The target was a phasin protein from Fibrobacterota.

Target sequence: MSEQDCKDMLPSQVIFENLKELIRAKNTAHESMFKFHWKKMWPFSLFWPQVDYERIVRLMSEIRKNAINQNNLVLQAKSKAKPFEKTFLDAVPAYLEALDVSCQKLSAAAQWKQDMLLRRINKDVKLRRDVAEWSQILKEYEDAQGNLVRAGAIVQMGWGEVAQAVAQATK

Starting nanobody (VHH) binder, numbered sequentially like the target: QVQLVESGGGLVRTGGSLRLSCAASGSISDYISTKWYRQAPGLQREWIATIGRFGTIEYASSVEGRFTGSRENEETVYLYLNNLEPEDTAVYYCEVLVASELRAYWGQGTQVTVSS

A model of the two together, with the target as the first chain:
Amino acid sequence: MSEQDCKDMLPSQVIFENLKELIRAKNTAHESMFKFHWKKMWPFSLFWPQVDYERIVRLMSEIRKNAINQNNLVLQAKSKAKPFEKTFLDAVPAYLEALDVSCQKLSAAAQWKQDMLLRRINKDVKLRRDVAEWSQILKEYEDAQGNLVRAGAIVQMGWGEVAQAVAQATK
Amino acid sequence: QVQLVESGGGLVRTGGSLRLSCAASGSISDYISTKWYRQAPGLQREWIATIGRFGTIEYASSVEGRFTGSRENEETVYLYLNNLEPEDTAVYYCEVLVASELRAYWGQGTQVTVSS
Repeated sequence: MSEQDCKDMLPSQVIFENLKELIRAKNTAHESMFKFHWKKMWPFSLFWPQVDYERIVRLMSEIRKNAINQNNLVLQAKSKAKPFEKTFLDAVPAYLEALDVSCQKLSAAAQWKQDMLLRRINKDVKLRRDVAEWSQILKEYEDAQGNLVRAGAIVQMGWGEVAQAVAQATK
Repeated sequence: QVQLVESGGGLVRTGGSLRLSCAASGSISDYISTKWYRQAPGLQREWIATIGRFGTIEYASSVEGRFTGSRENEETVYLYLNNLEPEDTAVYYCEVLVASELRAYWGQGTQVTVSS
């Protein structure tokens, strides 16, 4: 087996790749919920499926499960970490917590939309209640998103130190 | 441990299409993503696509719109190469990242040759 068949990775490199997969998946679900699309507008909405809220809820559950496993990898990685990895690895748990909360709130938004479909079928729609509930759900999600962005900035700073150190080692 | 086999390469004319496969021959329970790279003679390896575990797909700008990735399952991914041009001539490699091993694996590559 040649050296080109595989290569060892720093713990930070593996964790960073997984974080990118988690945030990409979460952002795809976010776009599915909120991004404008002409097919979502009447009359086209009569002929095309709306957002698949149950799929969003399932995806959020899978992301949250992976984030829990990622915390375990971070703990293991800290025991073998180089000094230049410290800032990054120290920032990851707060990022994973912010991601977990953001996924909880997006899942709650998707669940509310799914339940609203059932309320319409059962003729249980109360405009004031429904608007108030949705407004609160959106506010909590927006707050969670803000915290996620802040935690992500710290992760990116730590990653910059890892990337810089790796680049210097290869000169 | 993990062995990867790329296949589906060959000789095609400009404008032709190919489907590349990347198949893993081991047990990969915490597989993160599959990346496609290519290396033309005398050039450095170029990243062309990432197919994520959750179904997200990224493409390099040089191939976006012409290449399409898909995941069959945790062991097999495809890369559909459409509207091929002579500049796409290269050896195409897939790479998987296995988190529990802290290791990336790749196969021997599959040759794609696009004639004028």

All structures and binding outcomes described here were computed rather than measured.

Variant 1 introduced p.Ser33Arg, p.Gly52Lys and p.Ala104Leu into the binder. Ser33 (CDR1) and Gly52 (CDR2) had grazed target Glu21, while Ala104 (CDR3) had paired its backbone with target Lys7 and rested against Met9. The variant was predicted to bind far more weakly, and the starting design remained the running best. No reliable binding pose emerged, possibly because long side chains crowded sites that had held small ones.

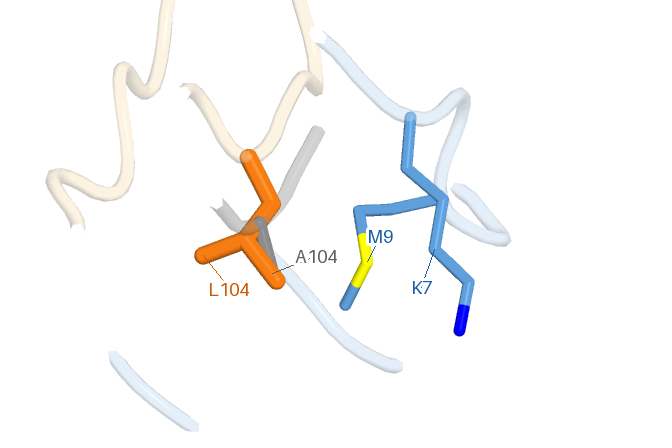
Binder p.Ala104Leu beside target Lys7 and Met9, with the old side chain in gray, the new one in orange and target residues in blue. In every panel, a dashed line is a polar contact in that particular model; the discussion ignores those that don't recur across predictions.

Variant 2 combined p.Phe54Tyr and p.Thr56Val in CDR2 with p.Val98Ile in CDR3. Phe54 had lain against target helix residues Leu22, Ala25, Leu59, Glu62 and Asn66, and Thr56 against target Arg24 and Ala25; Val98 had no stable contact. The variant was superior by the score and became the running best. Tyr54 kept the nonpolar contacts and hydrogen-bonded to target Asn66, Val56 stayed against target Arg24, and Ile98 brushed target Val14. A ring bearing a hydroxyl plausibly suited this hydrophobic patch with a polar rim, although its effect was not isolated.

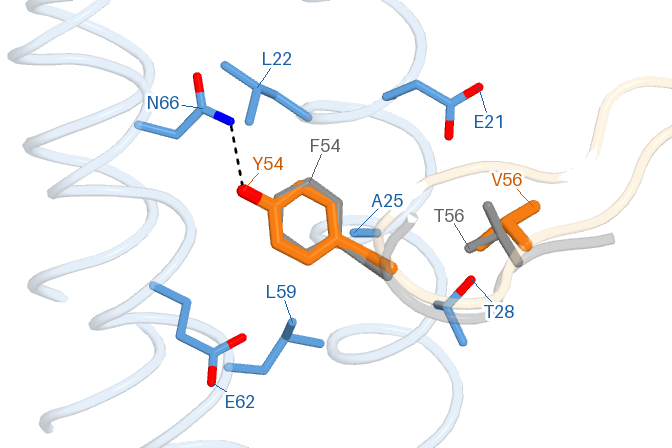
Binder p.Phe54Tyr and p.Thr56Val near target Leu22, Ala25, Leu59 and Asn66.

Variant 3 carried p.Ile32Pro, p.Ser33Lys and p.Glu58Thr. In CDR1, Ile32 had covered target Val14, Glu17 and Asn18, and Ser33 had skimmed target Glu21; in CDR2, Glu58 had formed a salt bridge with target Arg24. Predicted binding was far weaker, and the substitutions were dropped. The binder shifted, with Lys33 gaining a salt bridge to target Glu17 while Pro32 and Thr58 made no lasting contact. The new charge pair apparently could not offset those losses.

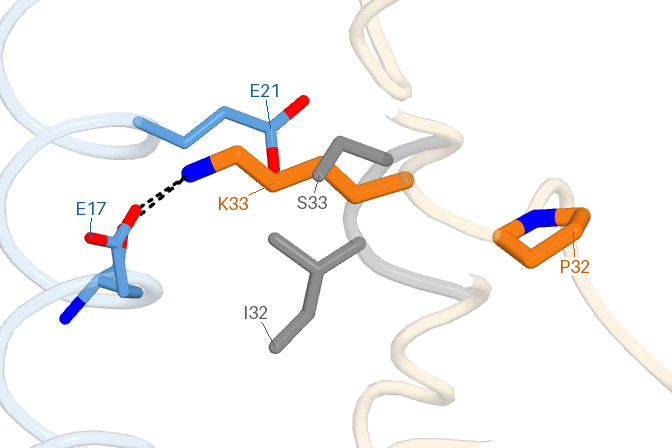
Binder p.Ile32Pro and p.Ser33Lys near target Glu17 and Glu21, with the old binder laid onto the new pose.

Variant 4 comprised p.Thr50Gln in CDR2 and p.Ser100Gln, p.Leu102Val and p.Arg103Lys in CDR3. Leu102 had contacted target Pro11, Val14, Ile15, Leu73, Gln76 and Ala77, whereas Thr50, Ser100 and Arg103 had only grazed target Glu21, Leu73 and Val14, respectively. The variant was inferior by the score and was not kept. Gln50 hydrogen-bonded to target Glu21, Lys103 formed a salt bridge with target Asp8, and Val102 paired backbones with target Met9. Lost packing around target Leu73 may have contributed, but the contacts did not clearly explain the decline.

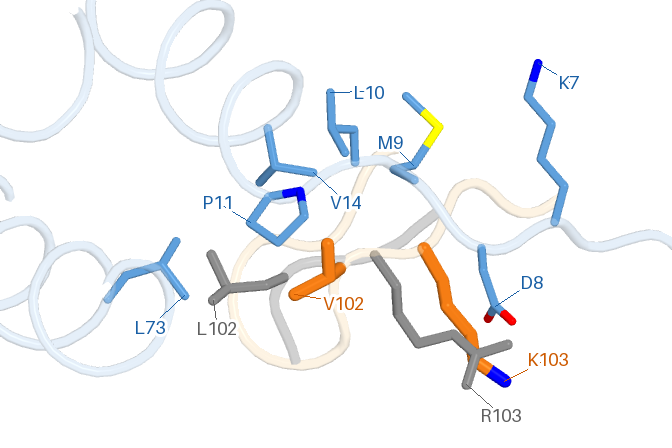
Binder p.Leu102Val and p.Arg103Lys near target Asp8, Met9, Pro11, Val14 and Leu73.

Variant 5 contained p.Arg53Tyr, p.Glu58Gln and p.Glu95Tyr. Arg53 (CDR2) had lightly touched target Glu21 and Asn66, Glu58 had paired with target Arg24, and Glu95 (CDR3) had brushed target Met9. It was predicted to bind much more weakly and was discarded. Tyr53 made no stable contact, Tyr95 remained marginal, and Gln58 held target Arg24 by a hydrogen bond and packing. Loss of the salt bridge was one plausible cost.

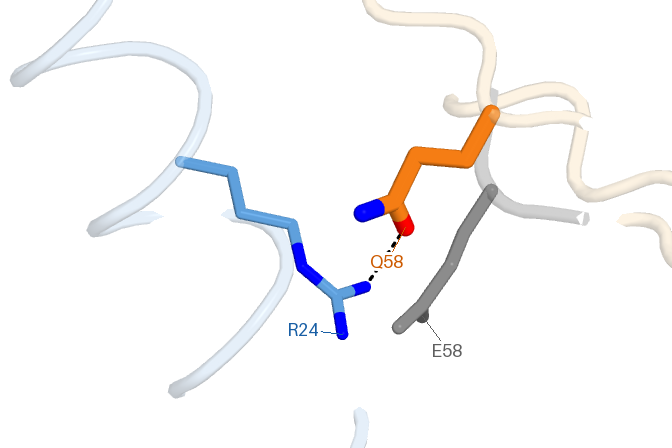
Binder p.Glu58Gln beside target Arg24.

Variant 6 introduced p.Ser33Asn, p.Ile57Val and p.Leu102Thr. Ser33 had just reached target Glu21, Ile57 (CDR2) had no persistent contact, and Leu102 had occupied the target surface around Val14 and Leu73. This variant was predicted to bind more tightly and became the running best. Asn33 hydrogen-bonded to target Glu17 and Glu21, and Val57 stayed out of contact. Thr102 gave up most of the leucine's packing but kept target Val14 and paired backbones with target Met9. Because that pairing had also appeared in the inferior variant 4, an amide donating hydrogen bonds to neighboring carboxylates seemed the likelier, though unproven, benefit.

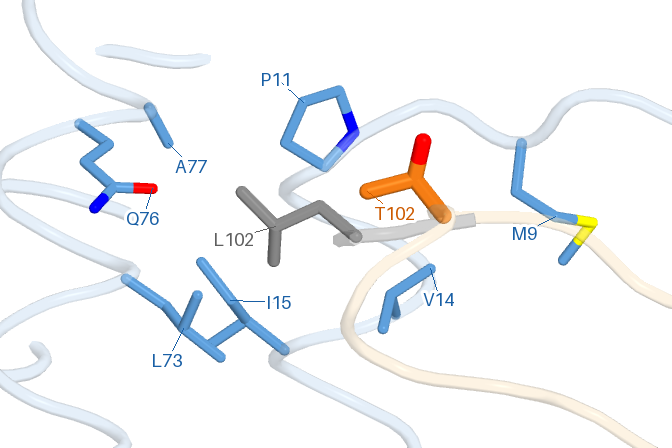
Binder p.Leu102Thr among target Met9, Pro11, Val14 and Leu73.

Variant 7 combined p.Tyr54Val, p.Val56Asn, p.Leu97Tyr and p.Tyr105Glu. Tyr54 had covered the patch around target Leu22, and Val56 had leaned on target Arg24. In CDR3, Leu97 had contacted target Met9 and Glu17, and Tyr105 target Cys6. The variant was far inferior by the score and was set aside. It could not be placed reliably on the target, perhaps because several nonpolar contacts were shrunk, enlarged or made polar together.

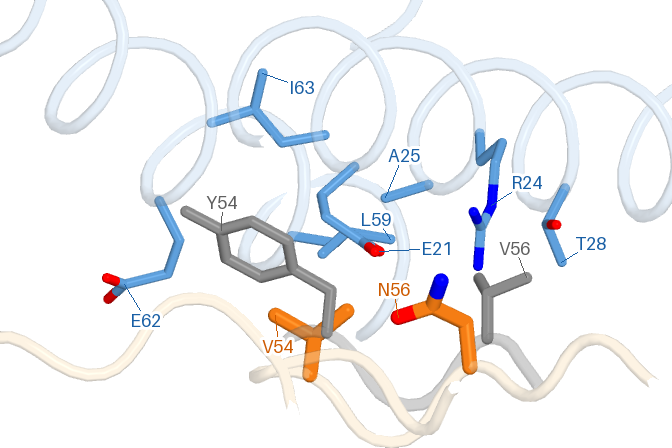
Binder p.Tyr54Val and p.Val56Asn, laid onto the earlier pose, near target Arg24, Ala25 and Leu59.

Variant 8 carried p.Arg53His, p.Leu97Ile and p.Ala104Val. Arg53 had skimmed target Glu21 and Asn66, Leu97 had rested on target Met9 and Glu17, and Ala104 had paired backbones with target Lys7. Predicted binding weakened, leaving the running best unchanged. His53 remained marginal and Ile97 kept the leucine's partners. Val104 touched target Met9 but lost the backbone bond, while binder Arg103 lost its salt bridge to target Asp8 and binder Tyr105 left target Cys6. A branched side chain may have disturbed the fit along this target strand.

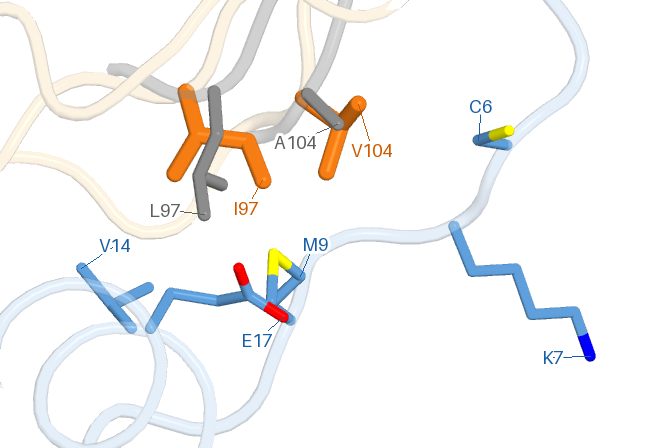
Binder p.Ala104Val and p.Leu97Ile near target Cys6, Lys7, Met9 and Glu17.

Variant 9 comprised p.Ile32Leu, p.Val56Ser, p.Arg103Leu and p.Ala104Glu. Ile32 had lain on target Val14, Glu17 and Asn18, and Val56 on target Arg24. Arg103 had engaged target Cys6 and Asp8, and Ala104 the backbone of target Lys7. The variant was predicted to bind far more weakly and was dropped. No dependable pose was found. Removing a positive charge and adding a negative one near target Asp8 may have opposed strand pairing.

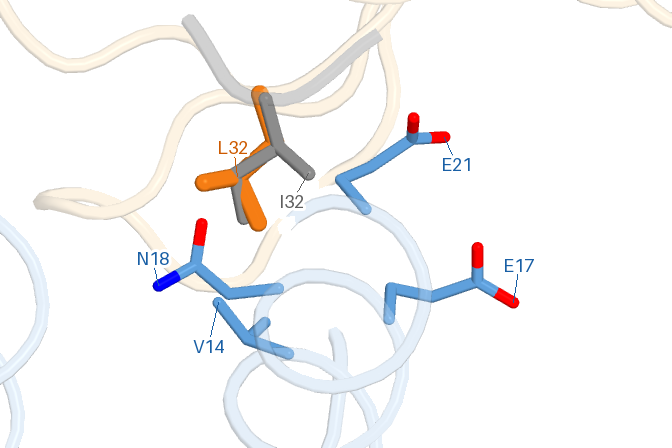
Binder p.Ile32Leu, laid onto the earlier pose, near target Val14, Glu17, Asn18 and Glu21.

Variant 10 contained p.Ile32Ser, p.Lys35Ala and p.Val56Trp. Ile32 had covered target Val14, Glu17 and Asn18, Lys35 (CDR1) had formed a salt bridge with that same glutamate, and Val56 had touched target Arg24. By the score it was greatly inferior, and it was not retained. Its binding mode was unresolved; lost packing, a lost charge pair and the bulk of tryptophan were all possible causes.

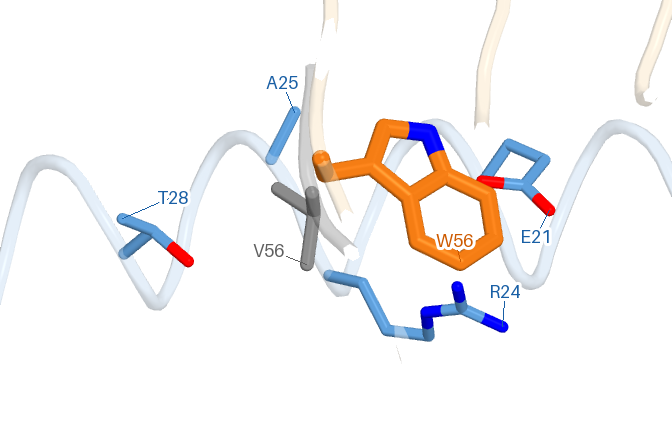
Binder p.Val56Trp, laid onto the earlier pose, near target Glu21, Arg24, Ala25 and Thr28.

Variant 11 introduced p.Ile32Leu, p.Asn33Tyr and p.Tyr105Met. Ile32 had contacted target Val14, Glu17 and Asn18, Asn33 had hydrogen-bonded to target Glu17 and Glu21, and Tyr105 had rested on target Cys6. Much weaker binding was predicted, so the running best stood. Leu32 exchanged target Val14 for Glu21, Tyr33 lay against target Glu17 without hydrogen bonding, and Met105 retained target Cys6. The damage therefore probably arose in CDR1.

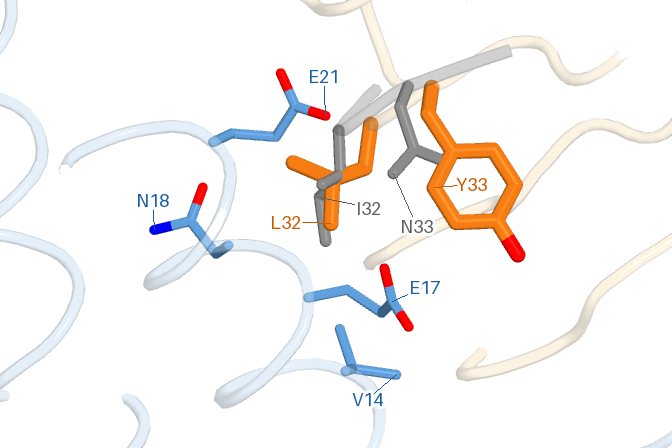
Binder p.Ile32Leu and p.Asn33Tyr near target Val14, Glu17, Asn18 and Glu21.

Variant 12 combined p.Ser29Asp and p.Tyr31Ile in CDR1 with p.Ala99Met and p.Glu101Thr in CDR3. Ala99 had grazed target Val14, and the others had no stable contact. The variant was superior by the score, and all four substitutions were carried forward. Met99 reached target Asn18, Gln70 and Leu73, while the other new residues stayed out of contact. Nearby, binder Leu97 moved from target Met9 to Val14, and binder Thr102 gained target Leu73. The long, flexible methionine probably filled unused space between target helices, although indirect effects of the other substitutions were not excluded.

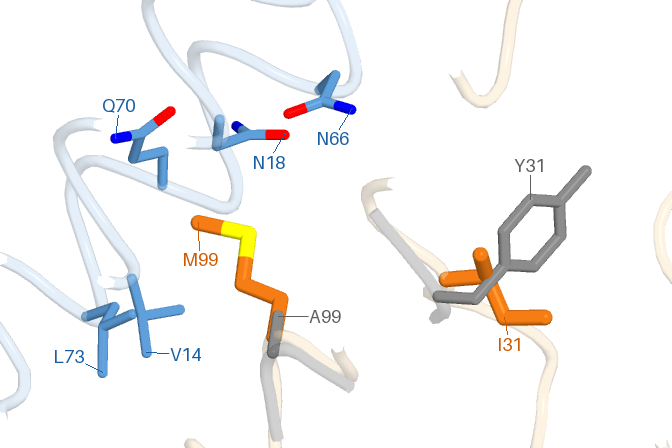
Binder p.Ala99Met and p.Tyr31Ile with target Val14, Asn18, Gln70 and Leu73.

Variant 13 carried p.Gly52Asp, p.Tyr54Arg and p.Arg103Lys. Gly52 had bordered target Glu21, Tyr54 had engaged target Leu22, Ala25, Leu59, Ile63 and Asn66, and Arg103 had contacted target Lys7 and Asp8. It was predicted to bind far more weakly and was discarded. No credible complex resulted. Aspartate may have repelled target Glu21, and arginine probably suited the hydrophobic patch poorly.

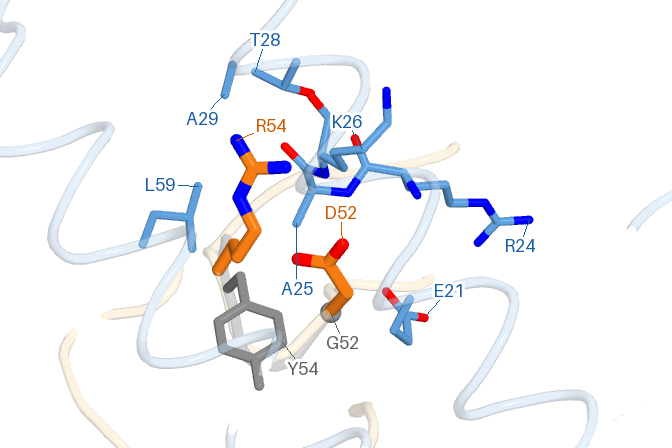
Binder p.Tyr54Arg and p.Gly52Asp, laid onto the earlier pose, near target Glu21, Arg24, Ala25 and Leu59.

Variant 14 comprised p.Ile32Leu, p.Thr50Gln and p.Arg103Ile. Ile32 had sat on target Val14, Glu17 and Asn18, Thr50 had brushed target Glu21, and Arg103 had formed a salt bridge with target Asp8. The variant was far inferior by the score and was not kept. Leu32 again left target Val14, and Ile103 touched target Cys6 but could not form the salt bridge. Gln50 hydrogen-bonded to target Glu21 as binder Asn33 lost its own bond there, suggesting competition for the carboxylate.

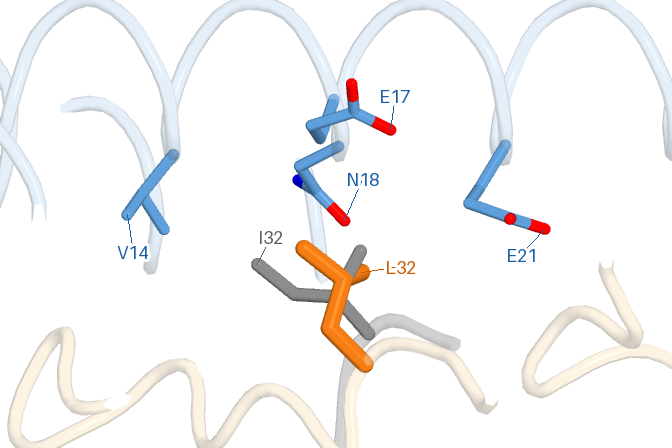
Binder p.Ile32Leu beside target Val14, Glu17, Asn18 and Glu21.

Variant 15 altered CDR2 through p.Gly52Asn, p.Arg53Glu and p.Glu58Gln. Gly52 and Arg53 had both skimmed target Glu21, and Glu58 had paired with target Arg24. Predicted binding was much weaker, and the running best was retained. The pose was uncertain, but crowding and added negative charge near target Glu21 could have compounded removal of the salt bridge.

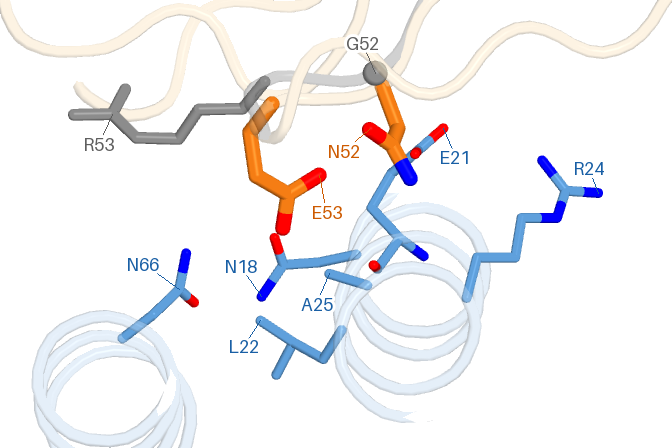
Binder p.Arg53Glu and p.Gly52Asn, laid onto the earlier pose, near target Asn18, Glu21, Arg24 and Asn66.

Variant 16 contained p.Ile32Tyr, p.Leu97Met and p.Ala104Leu. Ile32 and Leu97 had shared target Val14 and Glu17, and Ala104 had engaged target Lys7 and Met9. It was greatly inferior by the score and was dropped. No reliable placement was obtained. As in variants 1, 8 and 9, a larger residue at binder position 104 accompanied a decline, consistent with limited room there.

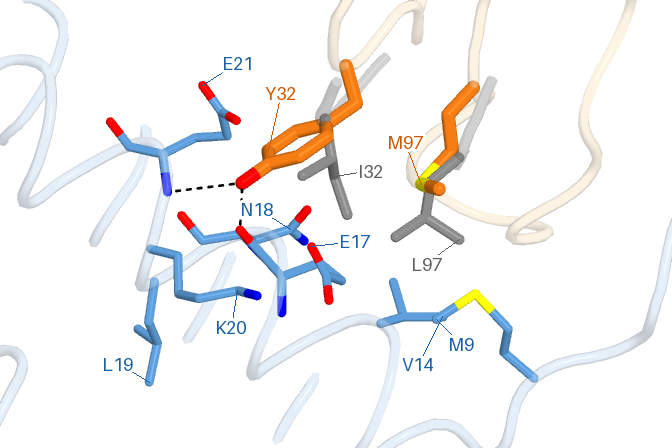
Binder p.Ile32Tyr and p.Leu97Met, laid onto the earlier pose, near target Met9, Val14, Glu17 and Asn18.

Variant 17 introduced p.Ile32Pro, p.Thr102Gly and p.Ala104Ser. Ile32 had covered target Val14, Glu17 and Asn18. Besides pairing with the target backbone, Thr102 had touched target Val14 and Leu73, and Ala104 target Met9. The variant was predicted to bind far more weakly and was set aside. Gly102 and Ser104 kept their backbone bonds but lost their packing, Pro32 disengaged, and binder Asn33 lost its bond to target Glu17. Backbone pairing apparently could not substitute for side-chain fit.

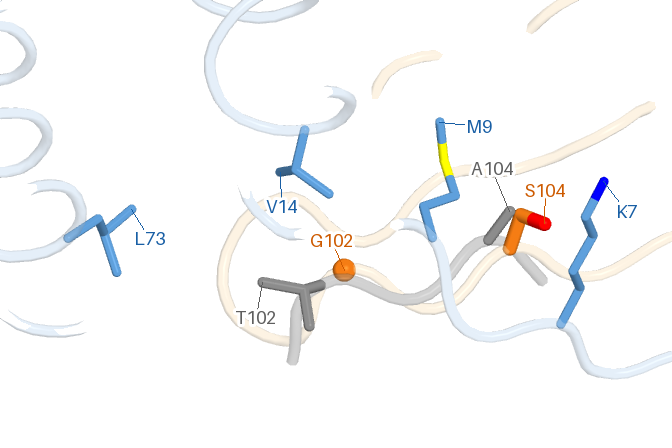
Binder p.Thr102Gly and p.Ala104Ser near target Lys7, Met9, Val14 and Leu73.

Variant 18 combined p.Asn33His, p.Thr50Asp, p.Tyr54Ala and p.Val56Ala. Asn33 had bonded to target Glu17 and Glu21, Thr50 had grazed the latter, Tyr54 had covered the patch around target Leu22, and Val56 had met target Arg24. It was far inferior by the score and was not retained. No trustworthy pose emerged. The alanines probably removed much of the CDR2 packing, while aspartate added a like charge near target Glu21.

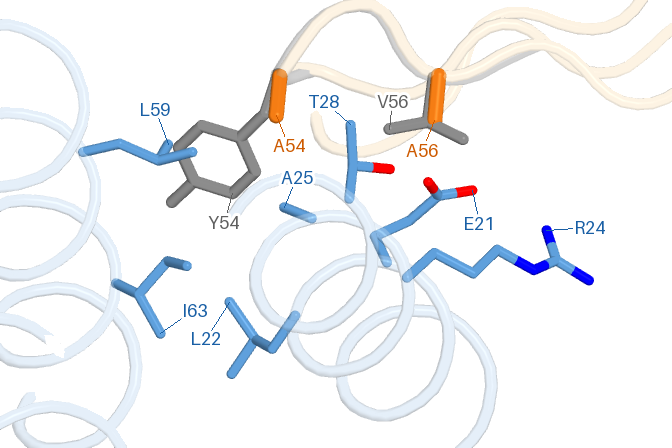
Binder p.Tyr54Ala and p.Val56Ala, laid onto the earlier pose, near target Leu22, Arg24, Ala25, Leu59 and Ile63.

The overall best was variant 12, which also carried the substitutions of variants 2 and 6. It was predicted to bind far more tightly than the starting design, with a confidently modelled interface.

Final binder sequence: QVQLVESGGGLVRTGGSLRLSCAASGSIDDIINTKWYRQAPGLQREWIATIGRYGVVEYASSVEGRFTGSRENEETVYLYLNNLEPEDTAVYYCEVLIMSTTRAYWGQGTQVTVSS

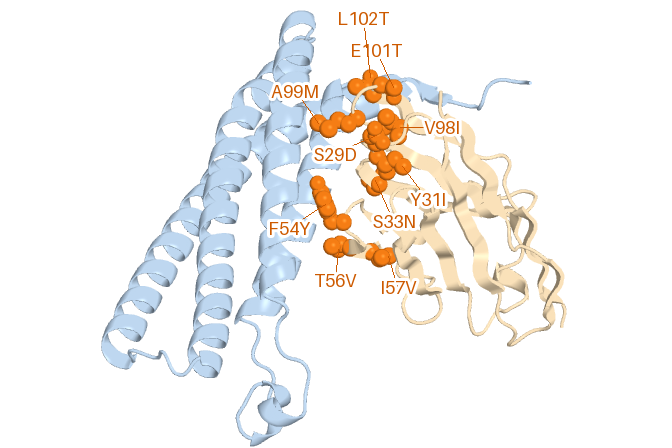
The final complex, with the target in pale blue, the binder in pale orange and side chains differing from the start as orange spheres.

The predictions favored a binder that engaged both the target's helices and its N-terminal strand, although no substitution was tested alone. On the helices, they favored nonpolar side chains of suitable shape: binder Ile32 and Leu97 against target Val14, a long Met99 reaching target Leu73, and an aromatic Tyr54 covering target Leu22, Ala25, Leu59 and Ile63 while hydrogen-bonding to Asn66. Target charges were best met by complementary partners, with binder Asn33 at Glu17 and Glu21, binder Lys35 at Glu17, binder Glu58 (beside a compact Val56) at Arg24, and binder Arg103 at Asp8. Along the strand, binder Thr102, a small Ala104 and framework Trp106 paired backbones with target Met9, Lys7 and Asp5, respectively. The predictions disfavored variants that replaced binder Ile32, even with leucine, enlarged binder Gly52 or Ala104, removed the ring at binder position 54, broke the salt bridges, or placed acidic residues near target Glu21.